Antibody Fv variants against a Pseudorhodobacter DUF1311 domain-containing protein

The target was a DUF1311 domain-containing protein from Pseudorhodobacter: MDASCIGAASGICMEQPGGFTTQGMSQCTSAETEVWDGHLNRAYKARMAEITPDQKTALREAQRAWIAFRDADCGLQYQMFIDGTMRSNIYTGCMLEMTARRALALRDLGGM

The starting binder, numbered sequentially along each of its VH and VL chains, was: VH: EVQLVESGGGLVQPGGSLRLSCAASGFPASVFDINWVRQAPGKGLEWVGQIRRSTKGSTTHYAESVKGRFTISRDDSKNSLYLQMNSLKTEDTAVYYCARVDLRHGISTLYWGQGTTVTVSS VL: DIVMTQTPLSLSVTPGQPASISCKSSQSLLNSDGDTLLNWVLQKPGQSPQRLIYEVSIRESGVPDRFSGSGSGTDFTLKISRVEAEDVGVYYCMQSLELLTFGQGTKLEIK

Predicted starting complex, target first:
Amino acid sequence: MDASCIGAASGICMEQPGGFTTQGMSQCTSAETEVWDGHLNRAYKARMAEITPDQKTALREAQRAWIAFRDADCGLQYQMFIDGTMRSNIYTGCMLEMTARRALALRDLGGM
Amino acid sequence: EVQLVESGGGLVQPGGSLRLSCAASGFPASVFDINWVRQAPGKGLEWVGQIRRSTKGSTTHYAESVKGRFTISRDDSKNSLYLQMNSLKTEDTAVYYCARVDLRHGISTLYWGQGTTVTVSS
Amino acid sequence: DIVMTQTPLSLSVTPGQPASISCKSSQSLLNSDGDTLLNWVLQKPGQSPQRLIYEVSIRESGVPDRFSGSGSGTDFTLKISRVEAEDVGVYYCMQSLELLTFGQGTKLEIK
């Protein structure tokens, strides 16, 4: 699984009845984000099980900073768009991209 | 940035009704589970209910002490949650908070509002 | 319904001395991912509640290291190695496995 898979599950979801509505697209994107969130949590735990105490501290602080950044950056994109119907889609797209790429980054950290 | 602001508290007689609002800022309210928690004067924190995020079907769940009397809803166009409180009792007197709990991503996060006060008395 | 039971309900401590608060849950707080969803929350006088510790032992950012959490299964403990005046308030354990449930609270006072 690599970055080219980002958006694949939500694309399939959007082909279902109601999937191309504004609400349907946000729901599909959020559903794929839930899947990538599972990958992220598993990668985090796998790294935590394999690393030294100093490395655990560094990873926990990096993850804390990443969550703060994700919330701020996706929140910024949400605030920058005036169209209320598009605001949720912009936010959920940001969340999908951020979560999926972080999952891959933490997985790849373990392959070193 | 991420903010939750409660409003709509006030004085109401037993048997009356009141609707509390929770205005969400910095995120779409439908993307996260949102909880209502209350604290009666001199008492501890008590969970009241939850509305789940849209990917979980926006289902609602309630504490036994309020089931059948309180209803949680969400209005996506106003990015707000509501707690409709009917058949109010004096034991419902409390400060009411809304809270966003995110228990994933390796580190969990918790955001609270500042609370709104409901007083139920004759 | 997951019931959370705290002991003691009140604790009076001389500054600089340790404090310990126990929390028991009516069932395991372990989720399917292997996380134990036990939190400790502090409410200082006149303030909104703030979380100190999540997942049993992980301190929130900015929480002093004199606070430590431990436990497993259904038995959990919050320890404060040296109590300071700013630590006064009511401490709650909170489970977040299935909805949210709070313990009764433990009021910490300084002698």
């Amino acid at each position: 699984m690599d970055a080219s898979c980002i958006g694949a599950a939500s694309g399939i979801c959007m082909e279902q009845p109601g999937g191309f509505t504004t609400q349907g697209m946000s729901q599909c994107t959020s559903a794929e984000t839930e899947v990538w969130d599972g990958h992220l949590n598993r990668a985090y735990k796998a790294r935590m099980a394999e690393i030294t105490p100093d490395q655990k501290t560094a990873l926990r602080e990096a993850q804390r900073a990443w969550i703060a950044f994700r919330d701020a950056d996706c929140g910024l994109q949400y605030q920058m768009f005036i169209d209320g119907t598009m605001r949720s889609n912009i936010y959920t797209g940001c969340m999908l991209e951020m979560t999926a790429r972080r999952a891959l980054a933490l997985r790849d950290l373990g392959g070193m | 940035e991420v903010q939750l602001v409660e409003s709509g508290g006030g004085l109401v007689q037993p048997g009356g009704s009141l609707r509390l609002s929770c205005a969400a800022s910095g995120f779409p309210a439908s993307v996260f589970d949102i909880n209502w928690v209350r604290q009666a004067p001199g008492k501890g924190l008590e969970w009241v209910g939850q509305i789940r995020r849209s990917t979980k079907g926006s289902t609602t769940h309630y504490a036994e002490s309020v089931k059948g009397r309180f209803t949680i809803s969400r209005d996506d166009s106003k990015n707000s949650l509501y707690l409709q409180m009917n058949s109010l009792k004096t034991e419902d007197t409390a400060v009411y908070y809304c809270a966003r709990v995110d228990l994933r991503h390796g580190i969990s996060t918790l955001y609270w509002g500042q609370g709104t006060t409901v007083t139920v008395s004759s | 319904d997951i019931v959370m039971t705290q002991t003691p309900l009140s604790l009076s401590v001389t500054p600089g001395q340790p404090a310990s608060i126990s929390c028991k849950s009516s069932q395991s707080l372990l989720n399917s991912d292997g996380d134990t969803l036990l939190n400790w929350v502090l409410q200082k006088p006149g303030q909104s509640p703030q979380r100190l510790i999540y997942e049993v032992s992980i301190r929130e950012s900015g929480v002093p290291d004199r606070f430590s959490g431990s436990g497993s299964g259904t038995d959990f403990t919050l320890k404060i190695s040296r109590v300071e005046a700013e630590d006064v308030g009511v401490y709650y354990c909170m489970q977040s496995l299935e909805l949210l449930t709070f313990g009764q609270g433990t009021k910490l006072e300084i002698k």

All structures and binding outcomes described here were computed, and none was measured.

1. With VH Ile107 to Thr and VL Glu60 to Asp, predicted affinity stayed about level with that of the starting design, which remained the parent sequence. In CDR-H3, the isoleucine had lain against target Gln63 and Ile67, whereas the smaller threonine met target Leu40, and VH His105 gained contact with target Tyr44. Either acid at VL position 60 only grazed target Arg64.

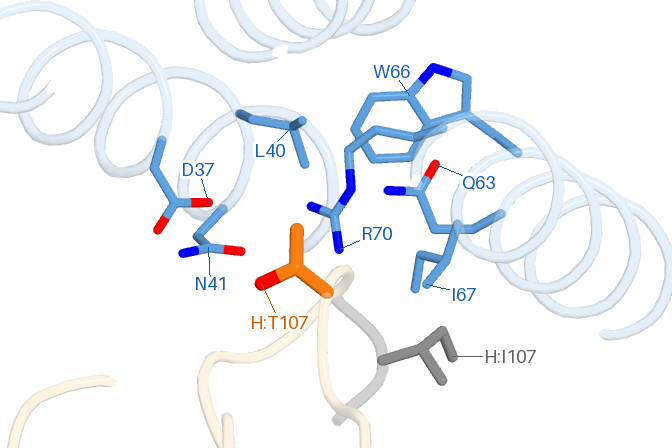
VH Ile107 to Thr, with the old side chain gray, the new one orange and target residues, including Leu40, Gln63 and Ile67, blue. Throughout, dashed lines are the polar contacts of just the one model drawn; only those that persist from model to model count as bonds in the text.

2. Judged against the parent sequence, VH Arg100 to Trp weakened predicted binding. This CDR-H3 arginine had formed a salt bridge with target Asp71, despite the like charge of target Arg70 nearby. Tryptophan found no stable contact, and VH Phe32 lost its packing against target Tyr91. New contacts from VH His105 and VH Ile107 apparently did not compensate.

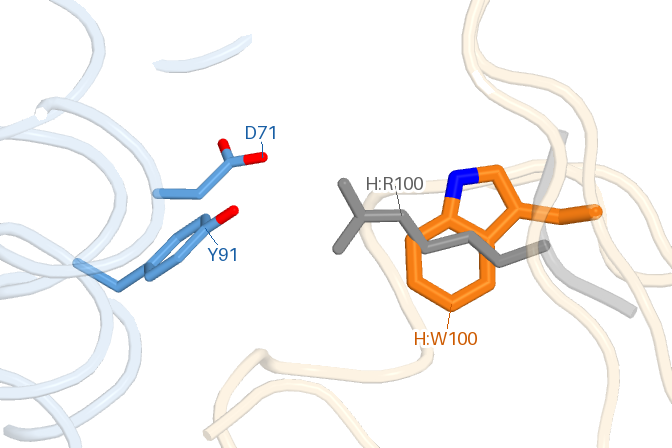
VH Arg100 to Trp, with target Asp71 and Tyr91.

3. VH Phe32 to Tyr left the modelled binder about as sticky as the parent sequence. The CDR-H1 ring still rested against target Tyr91 and added a hydrogen bond to it. The shared aromatic packing probably mattered more than the extra bond.

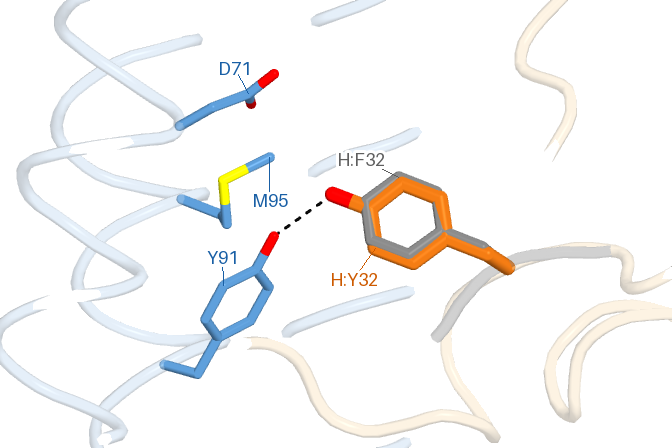
VH Phe32 to Tyr, with target Asp71, Tyr91 and Met95.

4. After VH Pro28 to Ala and VH Val101 to Leu, the binder gained predicted affinity over the parent sequence, and both substitutions were carried forward. The CDR-H1 proline had touched target Tyr78, Ser88 and Tyr91, of which alanine kept only Tyr91. Neither residue at VH position 101 held a steady target contact. Elsewhere, VH Val2 now met target Asp71, VH Thr55 met target Glu34, and VL Ile58 met target Arg60. The binder may have settled differently, but neither substitution could be credited alone.

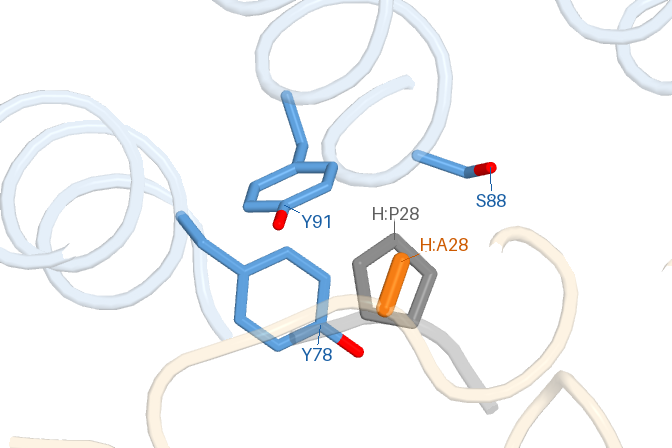
VH Pro28 to Ala, with target Tyr78, Ser88 and Tyr91.

5. Relative to the updated parent sequence, VL Tyr54 to Glu improved predicted binding and was kept. The framework tyrosine had only brushed target Arg64, and glutamate made no lasting contact. VH Ile107 gained packing against target Tyr44, while VH His105 lost it against target Trp66. A negative charge may have suited the neighborhood of target Arg64, but the direct contacts did not explain the gain.

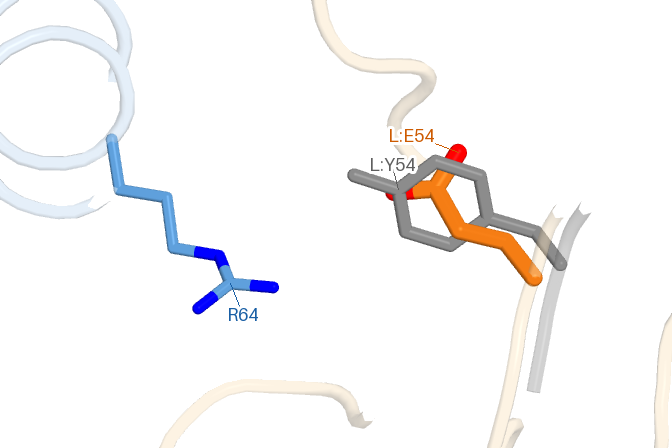
VL Tyr54 to Glu, with target Arg64.

6. VH His105 to Arg and VH Gly106 to Gln together made the modelled binder neither clearly more nor less sticky than the parent sequence. Histidine had hydrogen-bonded to target Asp37 and Arg70, made backbone hydrogen bonds with target Asp37, Asn41 and Gln63, and leaned on target Ile67 and Arg70. Arginine instead formed a salt bridge with target Asp37 while lying near the positive target Arg70. Glutamine kept glycine's backbone bond to target Asn41 and added packing against target Leu40, Asn41 and Tyr44. With the VH Val2 and VL Ile58 contacts also gone, gains and losses may have cancelled.

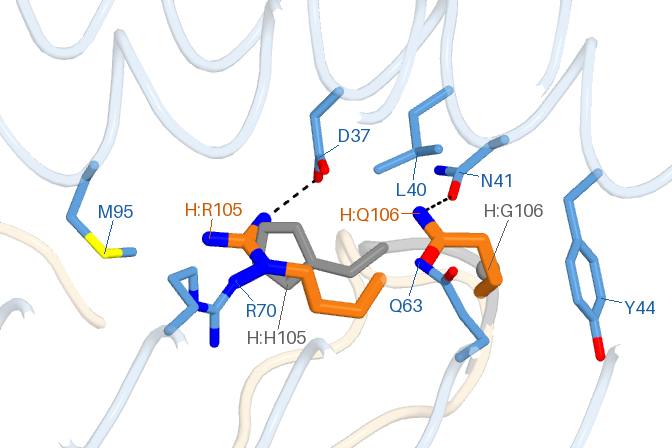
VH His105 to Arg and VH Gly106 to Gln, with target residues including Asp37, Asn41, Tyr44 and Arg70.

7. After VL Ile58 to Asn, computed affinity roughly matched that of the parent sequence. Both side chains at this CDR-L2 position lay against target Arg60, and asparagine added a hydrogen bond to it. That bond may only have repaid the cost of taking a polar group out of water.

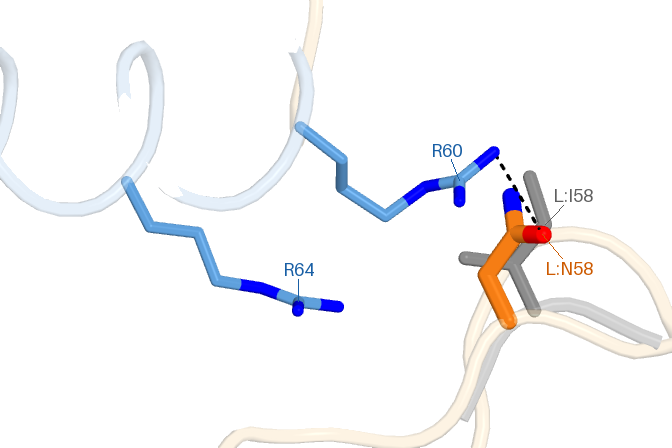
VL Ile58 to Asn, with target Arg60 and Arg64.

8. Compared with the parent sequence, VH Phe32 to Ser diminished predicted binding. Serine lost the ring's contact with target Tyr91 and found no steady replacement. The salt bridge from VH Arg100 to target Asp71 also disappeared, although VH Asp102 gained one with target Arg70. Variant 2 had lost the same two interactions, suggesting that they supported each other.

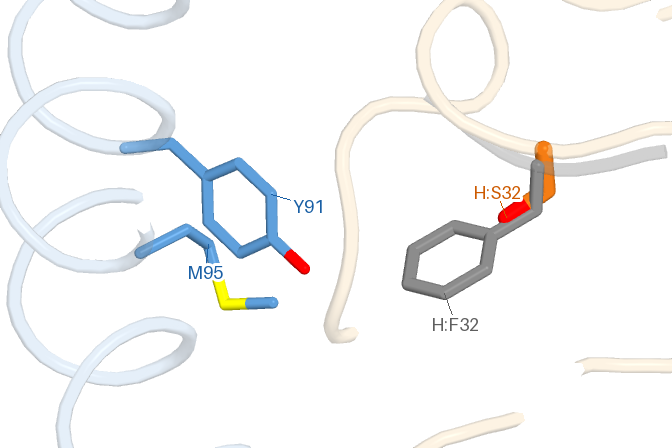
VH Phe32 to Ser, with target Tyr91 and Met95.

9. VH Val31 to Leu rendered the modelled binder less sticky than the parent sequence. The CDR-H1 valine had touched target Tyr91, and leucine reached target Thr92 as well. The added contact did not explain the loss, though the longer side chain may have fitted this helical surface less comfortably.

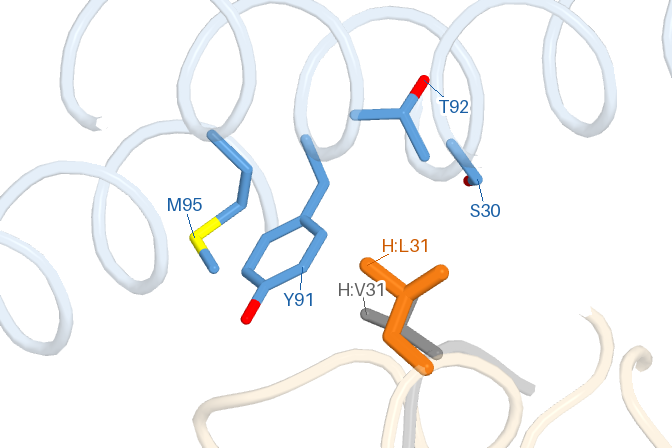
VH Val31 to Leu, with target Ser30, Tyr91, Thr92 and Met95.

10. With VL Ile58 to Asp, predicted affinity remained on a par with that of the parent sequence. Packing against target Arg60 gave way to a salt bridge with it, and VH Asp102 paired with target Arg70. Together with variant 7, this suggested that nonpolar, polar and acidic partners served target Arg60 about equally.

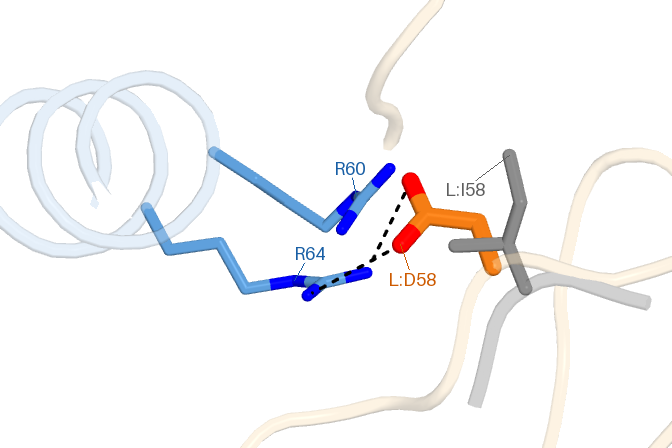
VL Ile58 to Asp, with target Arg60 and Arg64.

11. Set against the parent sequence, VL Asp33 to Trp brought no clear change in predicted binding. The CDR-L1 aspartate had scarcely reached target Lys45, whereas tryptophan spread across target Gly38, Asn41, Arg42 and Lys45. VH His105 also regained contact with target Trp66. Covering a largely polar stretch of helix with a big ring apparently earned little.

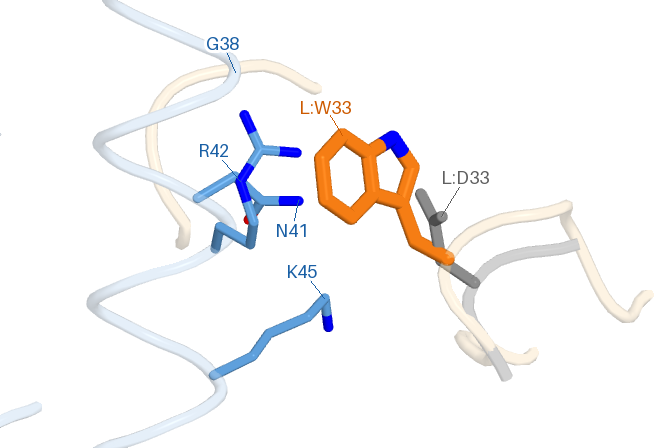
VL Asp33 to Trp, with target Gly38, Asn41, Arg42 and Lys45.

12. VH Gly106 to His made the modelled binder stickier than the parent sequence and was carried forward. Glycine had offered only a backbone hydrogen bond to target Asn41. Histidine settled against target Asn41 and Tyr44, while VH Arg104 took up a backbone bond to that asparagine. The ring's packing plausibly outweighed the loss of VH Ile107's contact with target Tyr44 and VL Asp35's salt bridge with target Lys45.

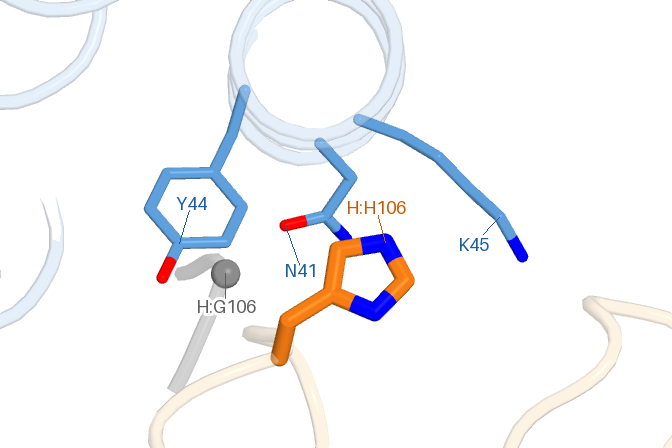
VH Gly106 to His, with target Asn41, Tyr44 and Lys45.

13. After VL Ser61 to Asp, expected affinity was about equal to that of the new parent sequence. Serine had only skimmed target Arg64, while aspartate pressed against it and formed a salt bridge. The acid also came close to target Glu61, and that repulsion may have offset the attraction.

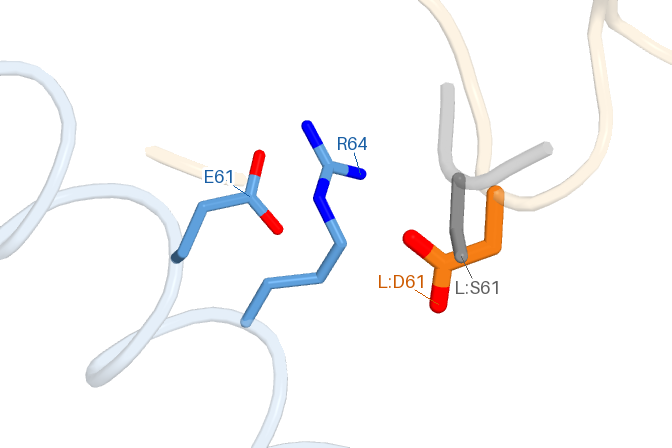
VL Ser61 to Asp, with target Glu61 and Arg64.

14. Judged against the parent sequence, VH Asp102 to Lys with VL Ile58 to Leu greatly weakened predicted binding. The aspartate had been in marginal contact with target Arg70, and lysine only grazed target Asp37. Leucine replaced isoleucine's packing against target Arg60 with glancing contacts to target Arg60 and Arg64. VH Arg104 lost its backbone bond to target Asn41, although VH His106 hydrogen-bonded there, and VL Asp35 and VL Glu54 formed salt bridges with target Lys45 and Arg64, respectively. Reversing a charge near target Arg70 was a plausible cause, but neither substitution was tested alone.

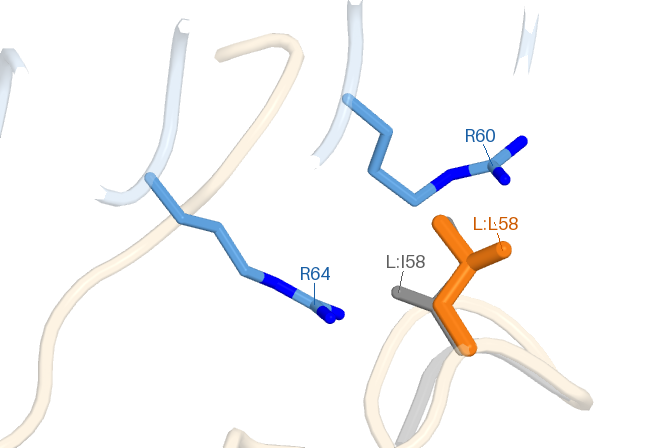
VL Ile58 to Leu, with target Arg60 and Arg64.

The best design was variant 12, which combined VH Pro28 to Ala, VH Val101 to Leu, VH Gly106 to His and VL Tyr54 to Glu. It was predicted to bind far better than the starting design, with a confidently modelled interface.

Its sequence was: VH: EVQLVESGGGLVQPGGSLRLSCAASGFAASVFDINWVRQAPGKGLEWVGQIRRSTKGSTTHYAESVKGRFTISRDDSKNSLYLQMNSLKTEDTAVYYCARLDLRHHISTLYWGQGTTVTVSS VL: DIVMTQTPLSLSVTPGQPASISCKSSQSLLNSDGDTLLNWVLQKPGQSPQRLIEEVSIRESGVPDRFSGSGSGTDFTLKISRVEAEDVGVYYCMQSLELLTFGQGTKLEIK

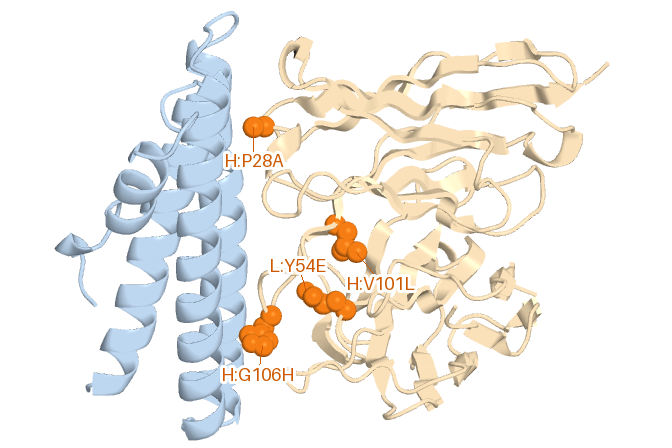
The whole final complex, with the target pale blue, the binder pale orange and the side chains that differ from the start as orange spheres.

The predictions favored a binder that engaged the target's helices mainly through VH. Around target Tyr91, they favored an aromatic ring at VH position 32 and valine over leucine at VH position 31, alongside VH Phe27 and VH Ala28. In CDR-H3, they favored arginine at position 100 to pair with target Asp71, and histidine over glycine at position 106 against target Asn41 and Tyr44. The final interface also included salt bridges from VH Arg53 and VH Arg104 to target Glu34, a hydrogen bond from VH His105 to target Asp37, and packing of VH Ile107 against target Arg60 and Ile67, though none of these binder residues was varied alone.

In VL, glutamate was preferred to tyrosine at position 54, while extra packing or polar bonds at positions 33, 58 and 61 brought no clear predicted benefit. The changes to avoid were removing the ring at VH position 32, lengthening VH Val31 to leucine, replacing VH Arg100 with tryptophan and, less certainly, placing a positive charge at VH position 102.